Client: The target is the flagellar protein FliJ from Campylobacterota: MIKEIHVKQIRIRYIRVLEKFFTRTVSLLKLENFDHELFKKRTLKNYEEMQKAEEIELYSSYMTDVKNFIEKTMQFVNEHSKTFENERAILLKDANLLQKEKKSQSYSKDKHKHKKFNDEY

The starting nanobody, numbered sequentially along its chain, is: QVQLQESGGGLVQAGGSLRLSCAKSGRGTVVLAMGWFRQAPGKEREFVAAIDLFLGRTNYADSVKGRFTILRDKGMNTAYLQMNSLEPEDTAVYYCAASTGPTDGSEEYDFWGQGTQVTVSS

Co-folded model of the target and the binder:
């Protein structure tokens, strides 16, 4: 019981750290006077801070897609493409889909009650 | 620029174990995957194992599955190759490699270490 509560708290913190990165990334992408060099610098800093969190396995499709979004973001940050506006548009589209997925996941989770206990939200 | 430093190579008897380490340093580029390759004398360099630093996925060459384990540390600045049940055929120079993209094990890697010798005596 105490061990299970501790694991649950680690998972919740890790989910929050991943979602914090996602929220910060979306905010940076939506800035009115978007500057891709500033975006790259701040995203690198946010990635480094996210990596300090204690990692734990996550199993939901939503969290899998969040982690894939984070990796794609960093892949684009590594690319010094002069067409970063295309990358920005792709990331904004992906972010919108993820936000819709999150809402559906919460409803589906409550409705179906099939989630494994080792994946807490 | 990313720099890779291998350590942990050496001489070991057949059936023994070694742990190789690869430390990543450098600024400005996020490494997303790290891997190990090896090259025996007279042979082409071959894939051994790879890990996605963020996603955590691992891939292994068939010849090392069940004997070798690739690991990453929590800070994602180091990858390890735990080599167990070593055989003389594992004798090679082992190279650490890093990629700025996700790995499937066979893709070209962007950065390479200098290599570390592993010699397995019979």
């Amino acid at each position: 019981m105490i061990k299970e509560i501790h694991v649950k708290q680690i998972r919740i913190r890790y989910i929050r750290v991943l979602e914090k990165f996602f929220t910060r990334t979306v905010s940076l992408l939506k800035l009115e006077n978007f500057d891709h060099e500033l975006f790259k610098k701040r995203t690198l800093k946010n990635y480094e801070e996210m990596q300090k969190a204690e990692e734990i396995e996550l199993y939901s499709s939503y969290m899998t897609d969040v982690k894939n979004f984070i990796e794609k973001t960093m892949q684009f940050v590594n690319e010094h493409s002069k067409t970063f506006e295309n990358e920005r548009a792709i990331l904004l589209k992906d972010a919108n889909l993820l936000q819709k997925e999150k809402k559906s996941q919460s409803y589906s989770k409550d409705k179906h009650k099939h989630k494994k206990f080792n994946d807490e939200y | 620029q990313v720099q890779l430093q291998e350590s942990g190579g050496g001489l070991v008897q057949a059936g023994g174990s070694l742990r190789l380490s690869c430390a990543k340093s450098g600024r400005g580029t996020v490494v997303l995957a790290m891997g190990w390759f090896r090259q025996a004398p007279g042979k082409e360099r071959e894939f051994v194992a790879a890990i996605d630093l963020f996603l955590g996925r691992t891939n292994y060459a068939d010849s090392v599955k069940g004997r070798f384990t690739i690991l990453r540390d929590k800070g994602m600045n180091t990858a390890y190759l735990q080599m167990n049940s070593l055989e003389p055929e594992d004798t090679a120079v082992y190279y650490c490699a890093a990629s700025t993209g996700p790995t499937d094990g066979s893709e070209e890697y962007d950065f390479w270490g200098q290599g570390t010798q592993v010699t397995v005596s019979s």

Consultant: Every structure and outcome here is a computed prediction rather than a laboratory measurement.

Client: In the first round, does F to I at binder position 54 make the association with the target less stable?

Consultant: No, the predicted association becomes more stable, and this variant becomes the baseline. In CDR2, F54 lies against target residues L18, M50, K67 and I70. Isoleucine keeps K67 and I70 but trades the others for Y47 and E71. A compact, branched hydrophobic side chain may fit this helical surface better than a flat ring.

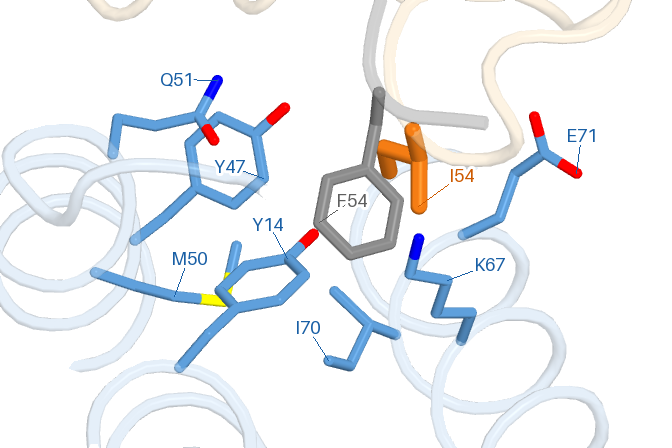
F to I at position 54, with the old side chain gray, the new one orange and target residues blue, including Y47, K67, I70 and E71. Here and below, any dashes link polar atoms that lie close in one sampled model; the text follows the consensus of the predictions, so the two can differ.

Client: Does T to V at position 100 reduce how well the binder holds onto the target?

Consultant: Yes, the predicted hold is greatly reduced, so T100 stays. This CDR3 residue rests against the target's N78 and hydrogen bonds to it through the backbone. With valine, the binder cannot be placed reliably. Replacing a hydroxyl with a methyl may unsettle the loop in this baseline, but that is an inference.

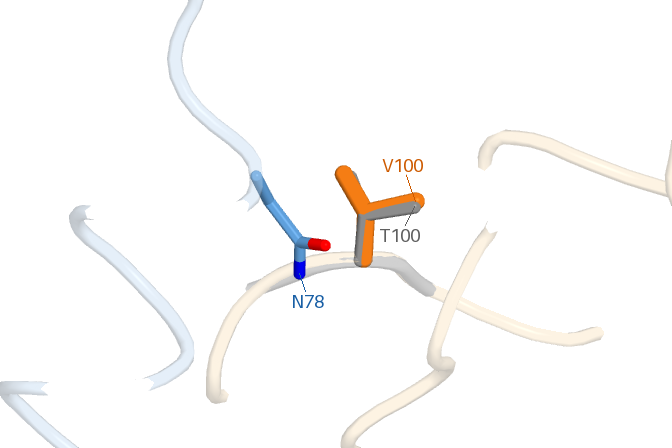
T to V at position 100, overlaid on the baseline pose beside target N78.

Client: Judge T to P at position 29 together with T to V at position 100: does binding drop?

Consultant: Yes, predicted binding drops sharply, and neither mutation is kept. T29, in CDR1, only grazes target N78, the residue that T100 bonds to. The variant has no dependable placement. Since the valine alone causes a large loss, the proline need not be responsible.

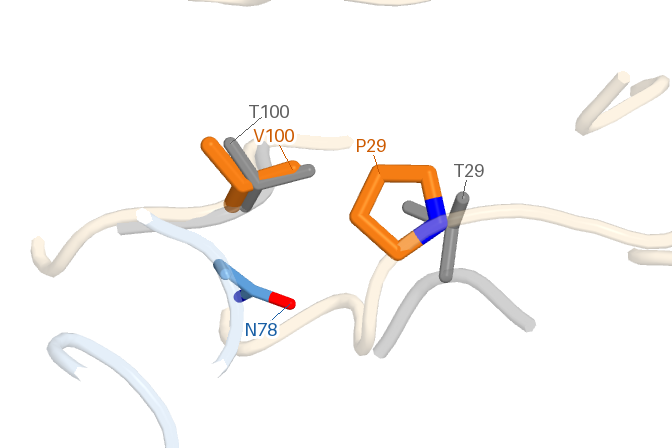
T to P at position 29 and T to V at position 100, overlaid on the baseline pose beside target N78.

Client: Does T to P at position 29 alone make the association less stable?

Consultant: No, modelled stability is about the same, and the baseline stands. Proline sits more snugly against target N78 than threonine does, but the closer contact brings no clear benefit here.

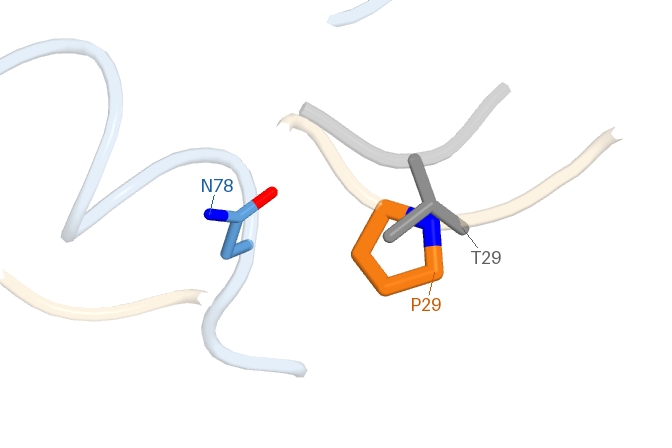
T to P at position 29, with target N78.

Client: Does P to V at position 102 loosen the binder's hold?

Consultant: Yes, the expected hold is reduced, so P102 remains. Both residues lean on the target's E71 and Q75, so the contacts don't explain the loss. Proline's ring restricts the backbone and may help keep CDR3 in a useful shape.

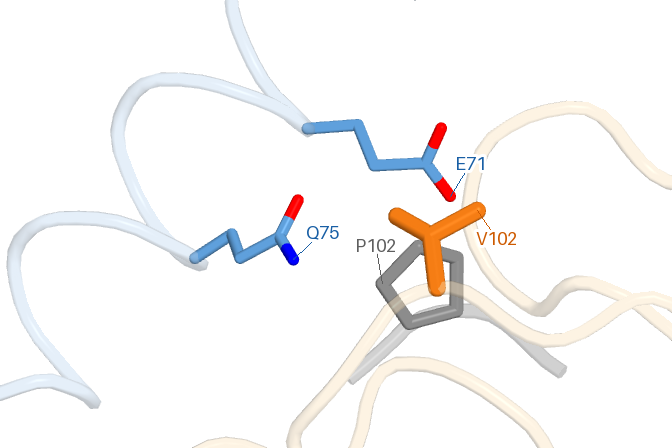
P to V at position 102, with target E71 and Q75.

Client: Judge G to T at position 28: does binding drop?

Consultant: No, computed binding holds steady, and the baseline is unchanged. G28, in CDR1, just brushes target L44, while threonine finds no lasting partner. The binder's M76 also loses its contact with target Q51, at no evident overall cost.

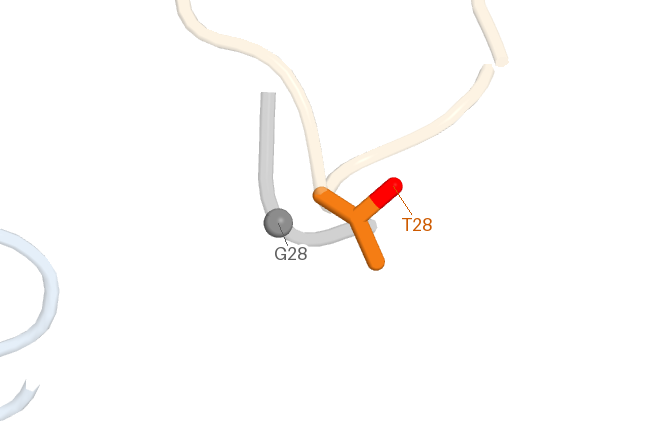
G to T at position 28, with no target residue near enough to draw.

Client: Do S to W at position 99 and T to V at position 100 together destabilize the association?

Consultant: Yes, the predicted association becomes far less stable, and both are set aside. S99, in CDR3, has no persistent target contact, while its neighbor T100 engages target N78. No trustworthy bound arrangement emerges for the pair. Valine is already damaging in this baseline, so tryptophan's share cannot be separated.

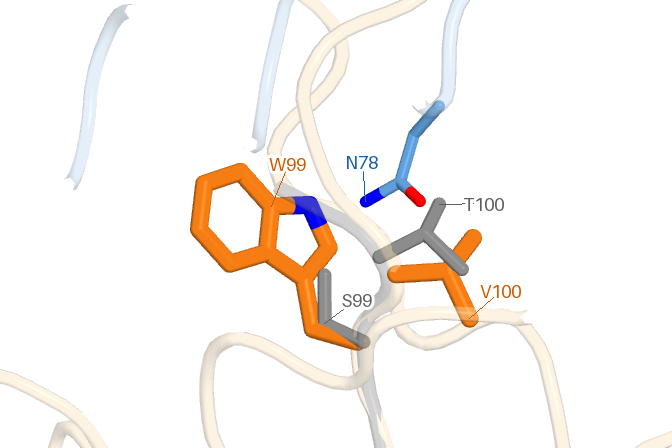
S to W at position 99 and T to V at position 100, overlaid on the baseline pose beside target N78.

Client: Does pairing T to P at position 29 with S to W at position 99 reduce the hold?

Consultant: Yes, the modelled hold is much weaker, so the baseline stays. Beforehand, T29 skims target N78 and S99 has no steady partner; afterward, the binder's position is uncertain. Proline alone is tolerated, which points to tryptophan, at least in this pairing. Its bulk may distort CDR3 where a small serine fits.

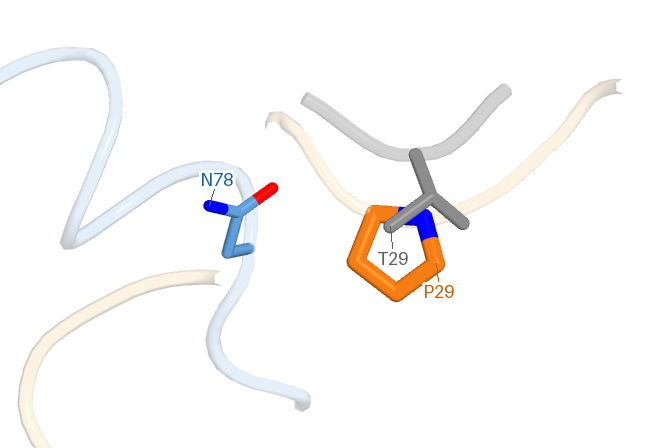
T to P at position 29 from the paired variant, overlaid on the baseline pose beside target N78.

Client: Judge D to K at position 52: does binding drop?

Consultant: No, predicted binding climbs, and K52 joins I54 in the baseline. Aspartate puts a negative charge in CDR2 close to the target's negative E71. Lysine reverses that charge and forms a salt bridge with E71. Turning repulsion into attraction probably explains the gain, even though the binder's P102 loses its own contact with E71.

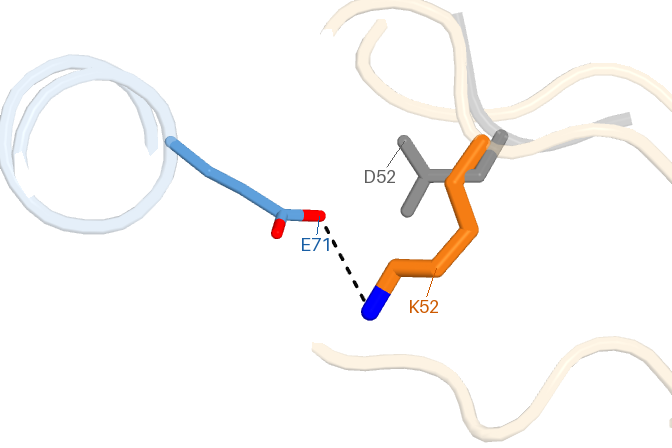
D to K at position 52, with target E71.

Client: Does K to P at position 52 make the association less stable?

Consultant: Yes, the computed association is less stable, so lysine stays. Proline has no charge to pair with target E71 and makes no sustained contact. The binder's L53 picks up a contact with target Y47, apparently too little to replace the salt bridge.

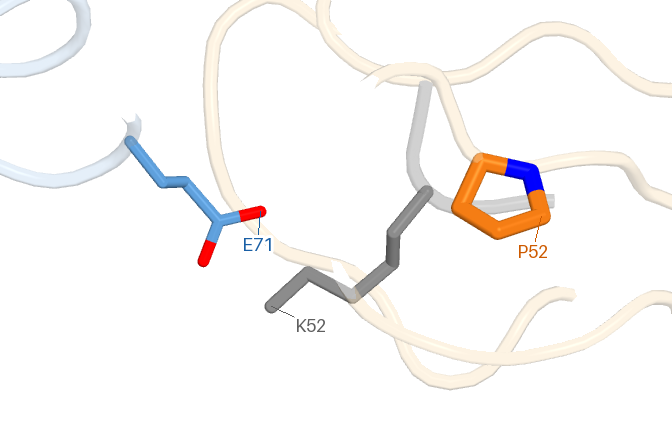
K to P at position 52, with target E71.

Client: With K52 in place, does T to V at position 100 reduce the hold?

Consultant: No, the predicted hold is essentially unaffected, and the baseline keeps threonine. T100 now engages target N78 only through a backbone hydrogen bond, which valine also makes. The same mutation is very costly alongside D52, so the K52 salt bridge may anchor the binder well enough to tolerate it.

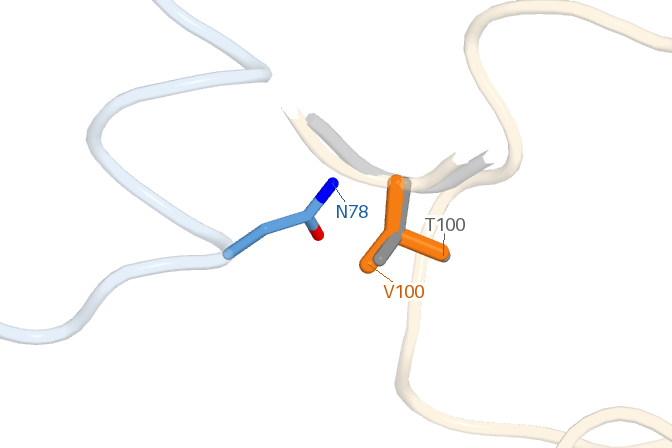
T to V at position 100, with target N78.

Client: Judge I to M at position 54: does binding drop?

Consultant: Yes, modelled binding drops, and I54 is retained. Methionine still meets the target's Y47, K67 and E71 but loses I70, which both isoleucine and phenylalanine reach. Hydrophobicity alone seems insufficient: a flexible, unbranched chain may fill this spot less well than isoleucine.

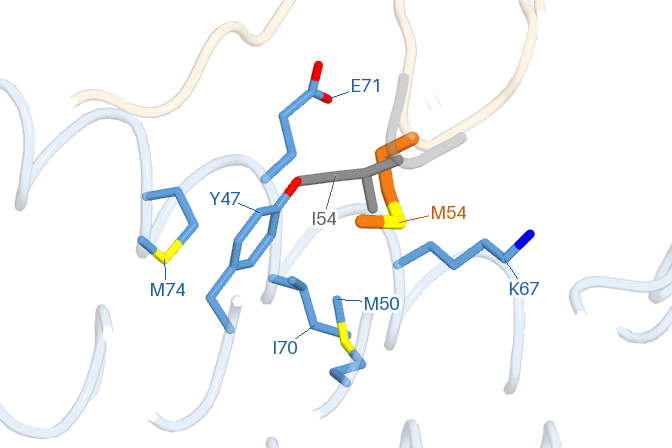
I to M at position 54, with target residues including Y47, K67, I70 and E71.

Client: Do L to V at position 32 and T to G at position 100 make the association less stable?

Consultant: No, expected stability is about the same, and neither is adopted. In CDR1, L32 nestles against target M74 and Q75, whereas the shorter valine touches E71 instead. Glycine preserves the backbone hydrogen bond to target N78, which needs no side chain. The separate effects of these mutations are unknown.

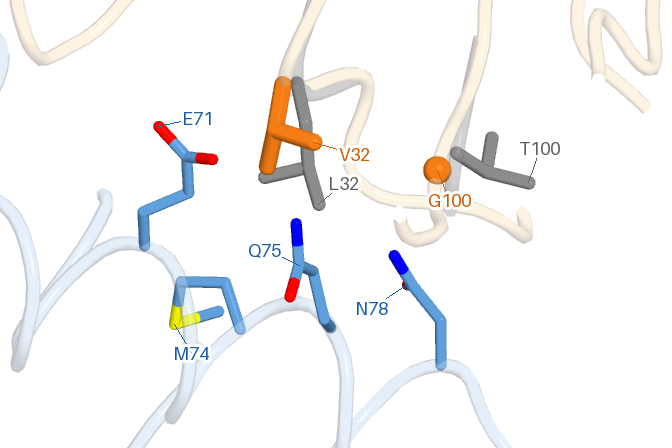
L to V at position 32 and T to G at position 100, with target E71, M74, Q75 and N78.

Client: Does combining G to T at position 28 with T to P at position 29 weaken the hold?

Consultant: No, the predicted hold becomes firmer, and both enter the baseline. Glancing contacts become close ones, with T28 against target L44 and P29 against target N78. The binder's R27 also settles onto L44. Replacing flexible glycine and adding proline may shape CDR1 to match this surface. Neither helps alone on the earlier baseline with D52, so the gain could depend on their pairing, on K52, or on both.

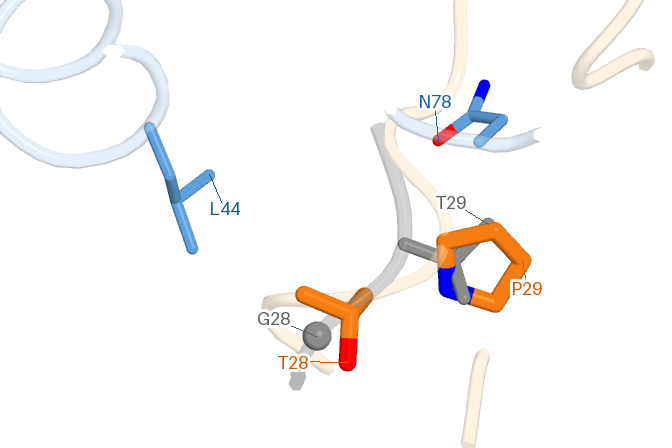
G to T at position 28 and T to P at position 29, with target L44 and N78.

Client: Judge T to V at position 100 on this baseline: does binding drop?

Consultant: No, computed binding holds steady, and T100 remains. Either residue makes the backbone hydrogen bond to target N78, again suggesting that this side chain matters little once K52 is present.

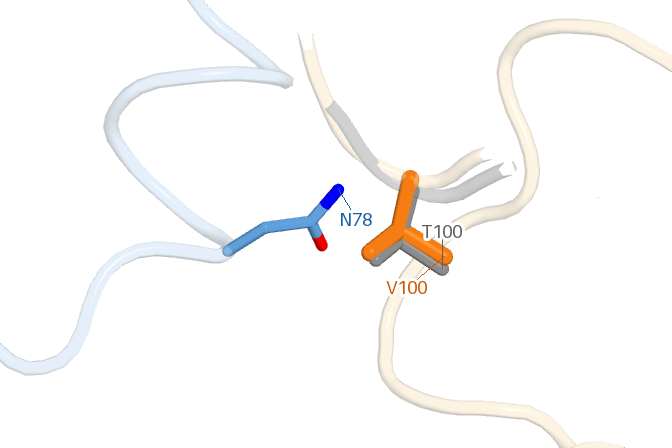
T to V at position 100, beside target N78.

Client: Does Y to P at position 109 make the association less stable?

Consultant: No, predicted stability is about the same, and the mutation is not carried forward. Neither residue at this CDR3 position stays in touch with the target. The contact between binder R27 and target L44 disappears without a clear penalty, suggesting that it is dispensable.

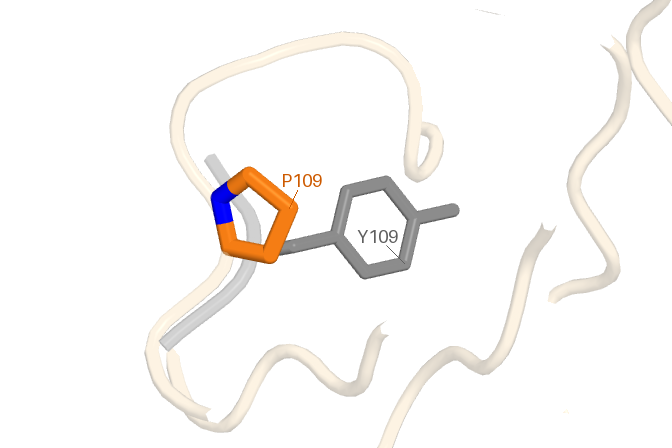
Y to P at position 109, with no target residue near enough to draw.

Client: Which design comes out best overall?

Consultant: It carries G to T at position 28, T to P at position 29, D to K at position 52 and F to I at position 54. Its predicted binding is far better than the starting nanobody's, and its interface is modelled with confidence.

Its sequence is: QVQLQESGGGLVQAGGSLRLSCAKSGRTPVVLAMGWFRQAPGKEREFVAAIKLILGRTNYADSVKGRFTILRDKGMNTAYLQMNSLEPEDTAVYYCAASTGPTDGSEEYDFWGQGTQVTVSS

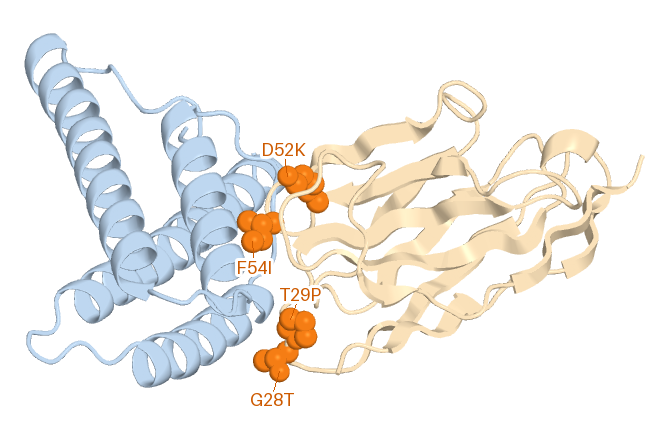
The whole final complex, with the target pale blue, the binder pale orange and side chains that differ from the start as orange spheres.

Client: What does this target want from a binder?

Consultant: In CDR2, the predictions favor a positive side chain at position 52, facing target E71, and a branched hydrophobic one at 54, against target Y47, K67, I70 and E71. In CDR1, they favor threonine at 28 together with proline at 29, meeting target L44 and N78. In CDR3, they prefer proline to valine at 102, beside target Q75.

The modelled interface also includes backbone hydrogen bonds from binder V30 and T100 to target N78. Binder L32 covers target M74 and Q75, and binder L55 lies along target K67 and N68. The binder's R27, R72 and K74 form salt bridges with the target's E48, E55 and E54, respectively. That suggests positive charges suit this surface, though no round varies those positions.

The predictions argue against aspartate or proline at 52, methionine or phenylalanine at 54, and probably tryptophan at 99, which is never tried alone. Threonine is the safer choice at 100, where valine is tolerated only in designs that carry K52.